# Side-chain replacements in a nanobody against a Flammeovirga STAS/SEC14 protein

The target was a STAS/SEC14 domain-containing protein from Flammeovirga.

Target sequence: MTNFTTDMNSRSSTLTIRMRGYFQTEQFSDLFEDSLKDIQNGKPLIVLLDARFIKSGWMSANPWLVSWFLPKIALLKVKHFGVIIEEDCDPFTRFSVINLESLLENEPSLKINLFESPEEAVIWGRDLLKAA

Starting nanobody sequence: QLQLVESGGGLVQAGGSLRLSCTASGSTLPMGWFRQGPGKEREFVAVISGSGGTIYYVDSVKGRFTISRDNAKNTLYLQMNSLKSEDTAVYYCAAGTPSDYSRIYWGKGTRVTVSS

The predicted pose of the binder on its target:
């Protein structure tokens, strides 16, 4: 079953985008654009993509993520973007994340943070907020 | 159409070593190794970025396996040391290309059997 939700946690200043199932390229970019409303409203410092349950590749959306989405959320004062996967996530998710990192190698102002569990992302987020 | 050809599989005693190779017919971005053991689903083993600057391994192979690539030869390698019976699987090469971001291409696989 295909599902897309966003979850704003004001205490952690984190908006989590949760995706499950199969997505075509156009759906992926459209859904991320829709999340901008939640980012504008919640003003999170941290945006996470929970990609653990994505069953299709989103590698074809990566040029758009680098050229438009990531710069856009930076203008909305998002400081950190992360992706949550797991060891047994779909191979397409693995390749989509690594391809995104490759495209960002030439973008010094943009970076992503990769997590192998939700717990890793929570610890990272707490450490970022304590240092602020 | 990208083609991937694996080689280097075989029968090896526990504690032994094997080196897998995968030659791509053209330019690739990320490449990786996946494996499917008897009665199991295909699982991630290791992935390397197009430049080779980012590498990731599944926990069960960290410290034993080394992924590398030679972009001049369009070839991916997996050095497998300290092999265990649990490493028995068909190993598949996978790659993405700059010409088609919507697809991952897969090789036919090479069988690795680790005897105790």
């Amino acid at each position: 079953m295909t599902n897309f939700t966003t979850d704003m946690n004001s205490r952690s200043s984190t908006l989590t985008i949760r995706m499950r199932g199969y997505f075509q390229t156009e759906q992926f970019s459209d859904l991320f654009e829709d999340s901008l409303k939640d980012i504008q409203n919640g003003k999170p410092l941290i945006v996470l993509l929970d990609a653990r349950f994505i069953k299709s590749g989103w590698m074809s959306a990566n040029p758009w993520l680098v050229s438009w989405f990531l710069p856009k959320i930076a203008l909305l004062k998002v400081k950190h973007f992360g992706v949550i996967i797991e060891e047994d996530c779909d191979p397409f998710t693995r390749f989509s994340v690594i391809n995104l990192e490759s495209l960002l190698e030439n973008e010094p102002s943009l970076k992503i943070n990769l997590f192998e569990s939700p717990e890793e992302a929570v610890i990272w987020g707490r450490d970022l907020l304590k240092a602020a | 159409q990208l083609q991937l050809v694996e080689s280097g599989g075989g029968l090896v005693q526990a504690g032994g070593s094997l080196r897998l190779s995968c030659t791509a017919s053209g330019s690739t971005l990320p490449m990786g190794w996946f494996r499917q053991g008897p009665g199991k689903e295909r699982e991630f083993v290791a992935v390397i970025s197009g430049s080779g600057g980012t590498i990731y391994y599944v926990d069960s192979v960290k410290g034993r396996f080394t992924i590398s690539r030679d972009n001049a030869k369009n070839t991916l390698y997996l050095q497998m040391n300290s092999l265990k019976s649990e490493d028995t699987a068909v190993y598949y090469c996978a790659a993405g290309t700059p010409s088609d971001y919507s697809r991952i291409y897969w090789g036919k696989g090479t069988r690795v059997t680790v005897s105790s």

All structures were predicted, and every binding outcome was computed from them rather than measured.

## 1. Methionine 31 to glutamate and tyrosine 101 to histidine

The first mutant replaced binder Met31 and Tyr101, whose contacts were unknown because the starting design, the initial baseline, could not be placed reliably on the target. The pair was expected to lower affinity and was discarded. The mutant's placement was also uncertain, leaving no structural explanation.

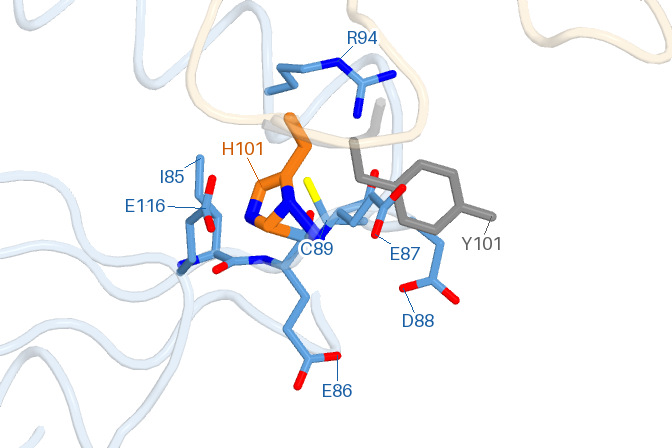
Tyrosine 101 to histidine near target Glu87, Arg94 and Glu116, with the old binder laid onto the new pose (old side chain gray, new orange, target residues blue). Only one of the repeated predictions is pictured each time, with dashes for its possible hydrogen bonds; the text counts only contacts that most of the models share.

## 2. Glycine 32 to serine and tyrosine 101 to histidine

The same histidine was next combined with serine in place of binder Gly32, again without known contacts. Modeling suggested that the binder lost affinity, so the baseline stood. No dependable pose emerged, and the histidine, never tested alone, could not be singled out as the cause.

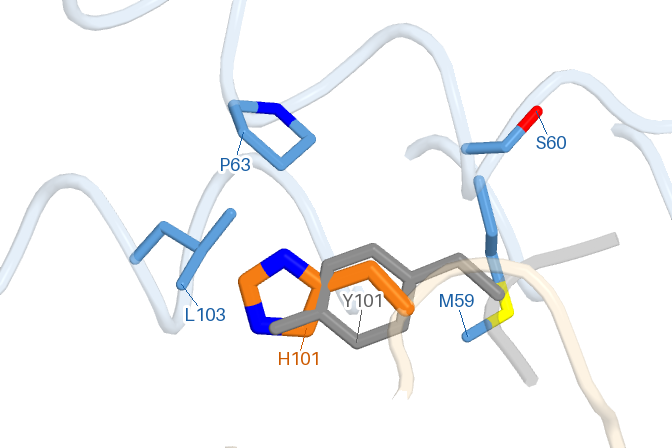
Tyrosine 101 to histidine near target Met59, Ser60, Pro63 and Leu103.

## 3. Proline 30 to alanine and serine 102 to aspartate

Binder Pro30 and Ser102 likewise had no assignable partners. Once both were replaced, the binder was predicted to bind far more tightly, and this mutant became the baseline.

A defined interface appeared. Binder Ala30 lay against target Phe95, Ile98 and Asn99, with a backbone hydrogen bond to Asn99, while binder Asp102 met target Ser60 and Pro63. Removing proline frees a backbone amide and relaxes the chain, which may have allowed this fit, although the two replacements were not separated.

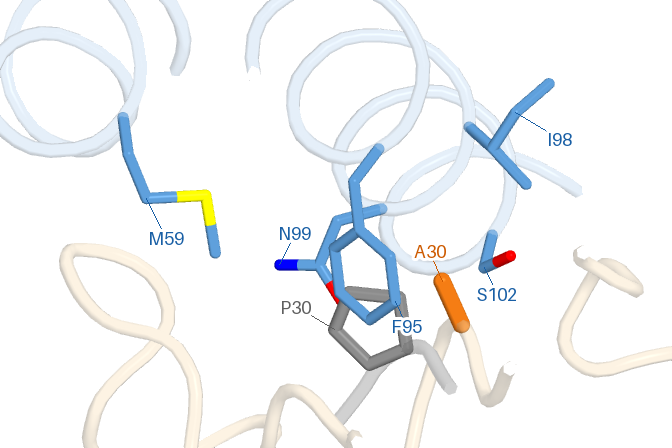
Proline 30 to alanine among target Phe95, Ile98 and Asn99.

## 4. Tyrosine 101 to leucine

Binder Tyr101 rested on target Asn62, Pro63, Val66 and Leu103. With leucine there, the modelled binder bound more avidly, and the replacement was carried forward. Leucine gave up Asn62 but kept the three nonpolar partners, suggesting that a compact aliphatic group suited this patch better than a bulky phenol.

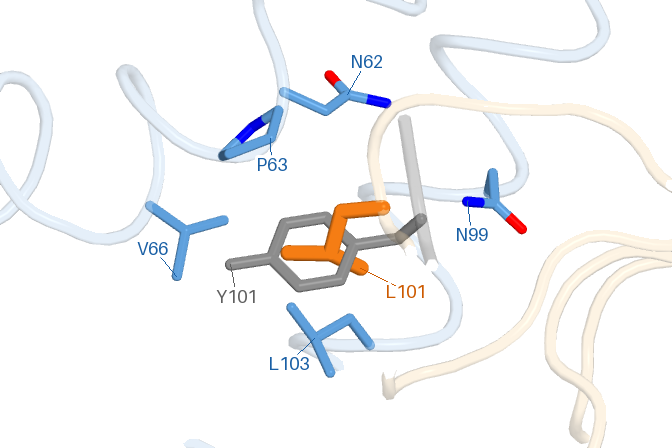
Tyrosine 101 to leucine beside target Asn62, Pro63, Val66 and Leu103.

## 5. Isoleucine 48 to valine and proline 98 to phenylalanine

Binder Ile48 only grazed target Ile98, as binder Pro98 did target Leu103. The double mutant showed poorer predicted binding and was set aside. The valine remained marginal, whereas the phenylalanine settled against Leu103. These contacts did not explain the loss, which may have arisen in the nanobody's own core or loop shape.

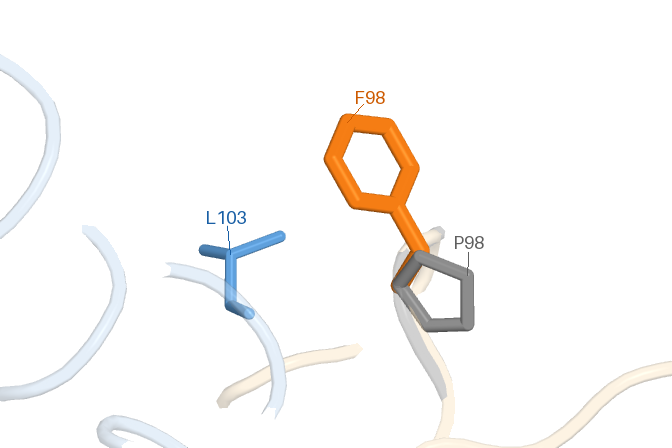
Proline 98 to phenylalanine beside target Leu103.

## 6. Glycine 50 to lysine

Binder Gly50 formed a backbone hydrogen bond to target Ser102. Versus the baseline, the lysine mutant was computed to be about as good a binder, and it was not adopted. Lysine kept the bond and added packing against the same serine. The position was plausibly tolerant because its bond required no particular side chain.

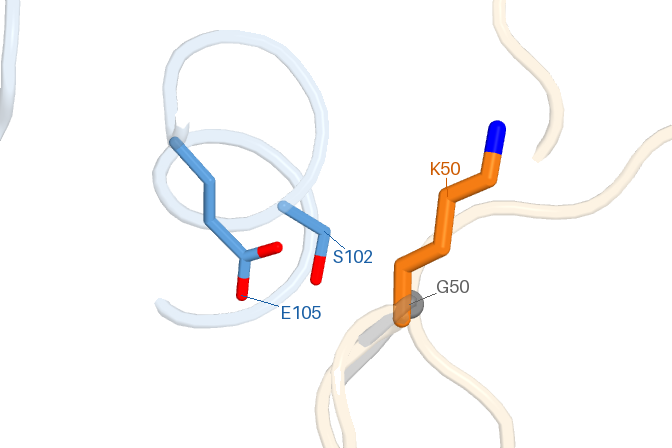
Glycine 50 to lysine near target Ser102 and Glu105.

## 7. Proline 98 to tyrosine and leucine 101 to proline

Binder Pro98 brushed target Leu103, while binder Leu101 covered target Pro63, Val66 and Leu103. Replacing both was expected to lower affinity, and the baseline was retained. The tyrosine engaged Leu103, but the new proline no longer reached Val66. Reduced coverage or a distorted loop could have been responsible, though neither replacement was isolated.

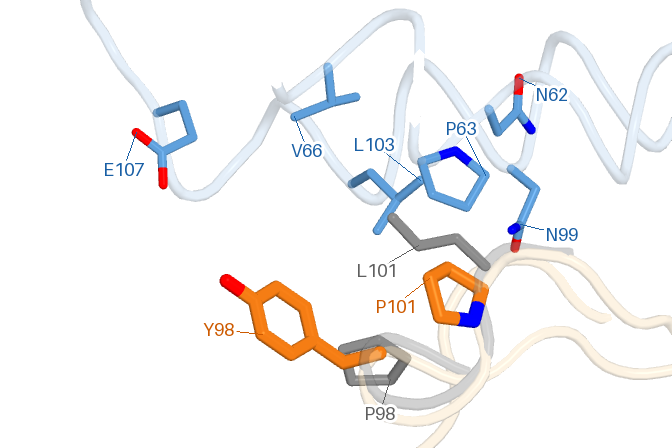
Leucine 101 to proline and proline 98 to tyrosine near target Pro63, Val66 and Leu103.

## 8. Valine 47 to glutamate and serine 49 to aspartate

Binder Val47 sat against target Phe95 and Ile98, and binder Ser49 hydrogen-bonded to target Glu105. Modeling suggested that the replacements cost much of the affinity, so neither was kept. The mutant could no longer be positioned reliably. Either carboxylate may have been unfavorable, one facing nonpolar side chains and the other an acidic one.

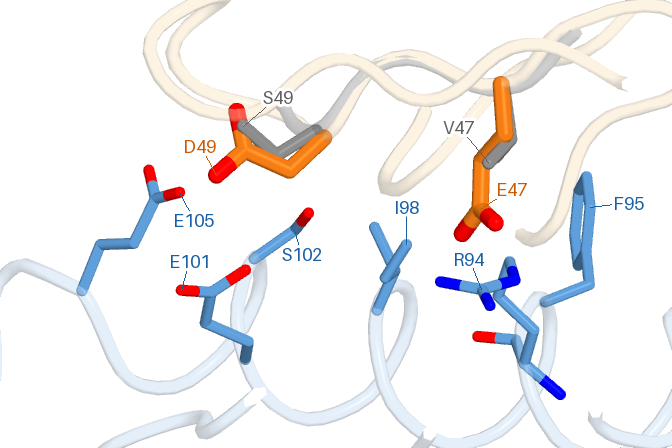
Valine 47 to glutamate and serine 49 to aspartate, laid onto the earlier pose near target Phe95, Ile98, Glu101 and Glu105.

## 9. Aspartate 102 to glycine

Binder Asp102 contacted target Ser60 and Pro63. Once glycine took its place, the binder was predicted to bind about as before, and the baseline kept aspartate. Glycine only skimmed target Met59, Ser60 and Pro63, implying that the acidic side chain had offered little net benefit.

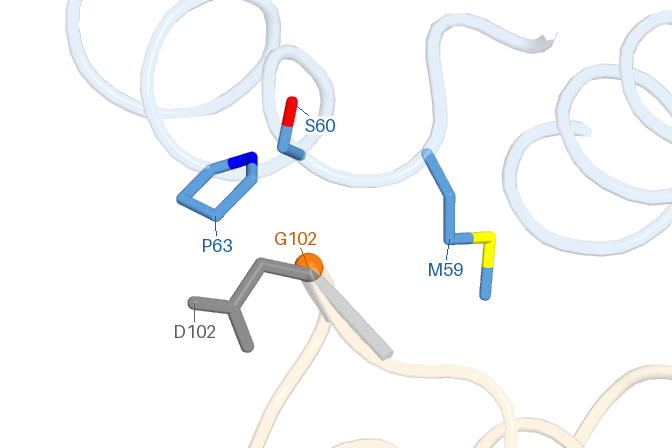
Aspartate 102 to glycine near target Met59, Ser60 and Pro63.

## 10. Proline 98 to arginine

Binder Pro98 lay just within reach of target Leu103. With arginine there, the binder was expected to bind much as before, and the baseline was unchanged. Arginine leaned on Leu103, and binder Thr54 gained packing against target Glu101. As with the aromatic mutants at this position, added contact brought no evident advantage, perhaps because the site was peripheral.

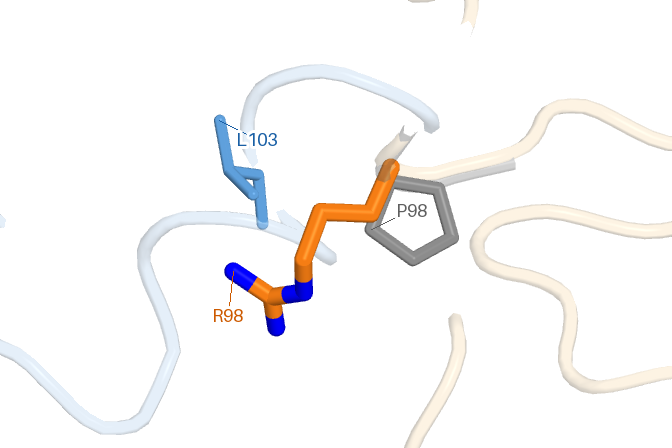
Proline 98 to arginine beside target Leu103.

## 11. Leucine 29 to serine

Binder Leu29 fitted against target Asn99, Ser102 and Leu103. The serine mutant showed poorer computed binding and was dropped. Serine hydrogen-bonded to Asn99 and still touched Leu103, but lost target Ser102. Elsewhere, binder Thr54 shifted its packing from target Ile98 to Glu101, and binder Asp102 left target Ser60. The new bond apparently did not compensate for leucine's nonpolar bulk.

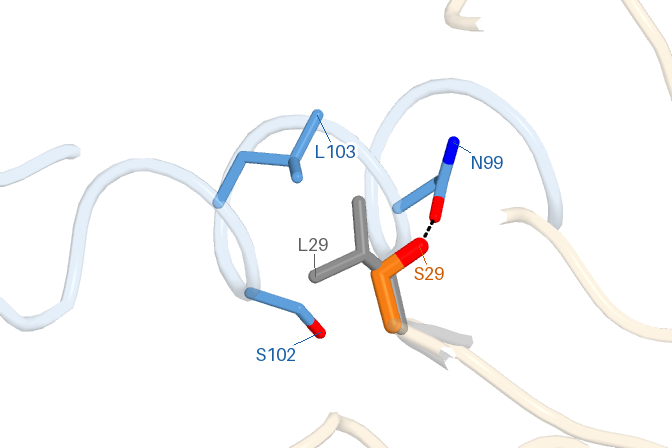
Leucine 29 to serine among target Asn99, Ser102 and Leu103.

## 12. Serine 49 to threonine and leucine 101 to tyrosine

Binder Ser49 hydrogen-bonded to target Glu105, and binder Leu101 occupied the target's Pro63, Val66 and Leu103 patch. Versus the baseline, the mutant was predicted to be much the weaker binder and was rejected.

Threonine lost the Glu105 bond and pressed on target Ser102. Tyrosine kept the patch, adding packing and a backbone hydrogen bond to target Asn62. However, binder Ser51 lost its backbone bond to Glu105, and binder Thr54 lost both its packing on target Ile98 and its bond to target Glu101. The bulkier pair may have unseated this binder loop.

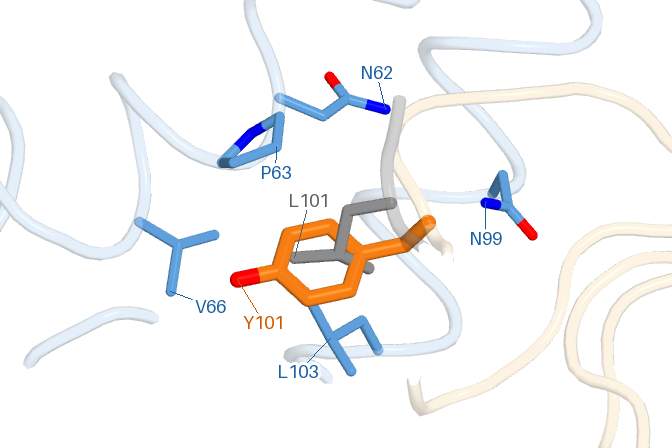
Leucine 101 to tyrosine beside target Asn62, Pro63, Val66 and Leu103.

## 13. Alanine 94 to leucine and aspartate 102 to glycine

Binder Ala94 touched target Phe95, and binder Asp102 met target Ser60 and Pro63. Together, the replacements were expected to raise affinity, and both entered the baseline.

Leucine stayed against Phe95, glycine made only glancing contacts, and binder Phe34 newly reached target Pro91. Because the glycine alone had been neutral, leucine probably supplied the gain, perhaps by filling space beside the target's aromatic ring.

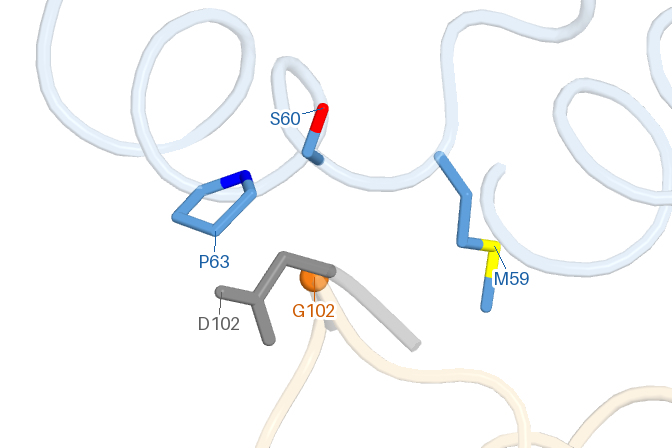
Aspartate 102 to glycine beside target Met59, Ser60 and Pro63.

## 14. Serine 49 to arginine and leucine 101 to tyrosine

In this baseline, binder Ser49 only lightly touched target Ile98, Glu101 and Ser102, while binder Leu101 retained its three nonpolar partners. Modeling suggested a large loss of affinity upon their replacement, and the mutant was discarded.

Arginine formed salt bridges with target Glu101 and Glu105, and tyrosine lay on target Pro63 and Ser67, away from Val66 and Leu103. Binder Gly102 and Ile104 gained contacts with target Asn99, but binder Val47 lost target Arg94, and binder Thr54 again lost its packing and hydrogen bond. The interface seemed to have shifted at a cost that the salt bridges could not repay.

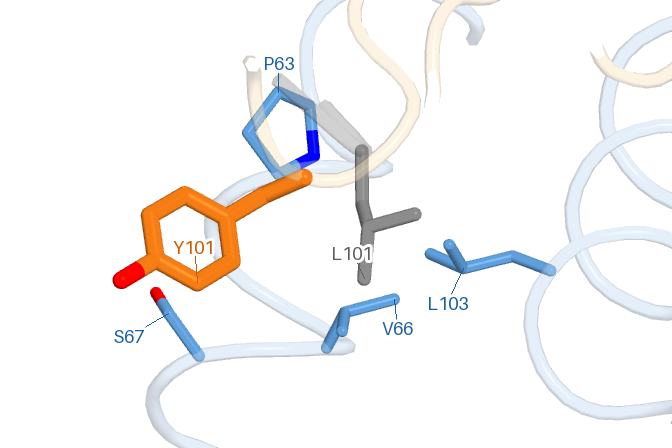
Leucine 101 to tyrosine near target Pro63, Val66, Ser67 and Leu103, with the old binder laid onto the new pose.

## 15. Alanine 30 to tyrosine

Binder Ala30 nestled among target Phe95, Ile98 and Asn99, its backbone bonded to the last. Once tyrosine was introduced, the binder was predicted to bind far more loosely, so alanine stayed. No reliable pose remained, probably because the ring could not fit where a methyl group had.

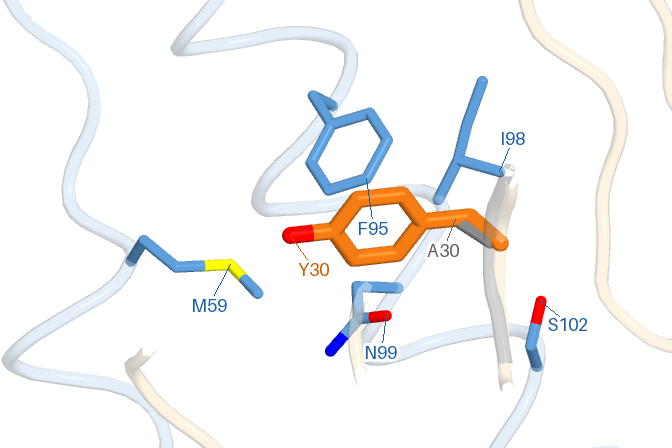
Alanine 30 to tyrosine, laid onto the earlier pose among target Phe95, Ile98 and Asn99.

## The best design and the target's preferences

The best design was mutant 13, predicted to bind far better than the start and with a confidently modelled interface. It carried proline 30 to alanine, alanine 94 to leucine, tyrosine 101 to leucine and serine 102 to glycine.

Final sequence: QLQLVESGGGLVQAGGSLRLSCTASGSTLAMGWFRQGPGKEREFVAVISGSGGTIYYVDSVKGRFTISRDNAKNTLYLQMNSLKSEDTAVYYCLAGTPSDLGRIYWGKGTRVTVSS

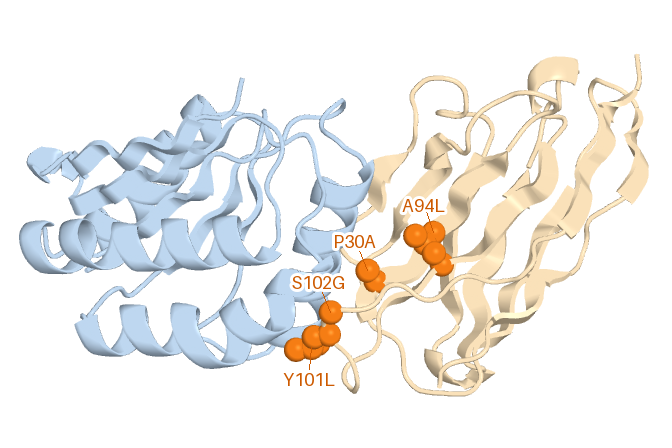
The final complex, with the target pale blue, the binder pale orange and side chains that differ from the start as orange spheres.

The predictions favored close nonpolar packing along the target helix bearing Phe95, Ile98 and Asn99. On the binder, this meant a small residue at position 30, leucines at 29 and 94, and probably a nonpolar side chain at 47. Leucine was also preferred at binder position 101, against target Pro63, Val66 and Leu103.

Binder Phe34, Phe44, Ile104 and Trp106 together covered target Pro91 and Phe92. Binder Ser51, Thr54 and Tyr56 hydrogen-bonded to target Glu105, Glu101 and Glu116, respectively, and binder Lys62 formed a salt bridge with target Glu87. None of these was varied, so their importance was inferred from contacts alone.

Binder positions 50, 98 and 102 each tolerated a very different side chain. The predictions disfavored bulk at 30, serine at 29 and tyrosine at 101, as well as every pair that altered binder Ser49. Overall, they favored preserving the snug fit over adding hydrogen bonds or salt bridges that disturbed it.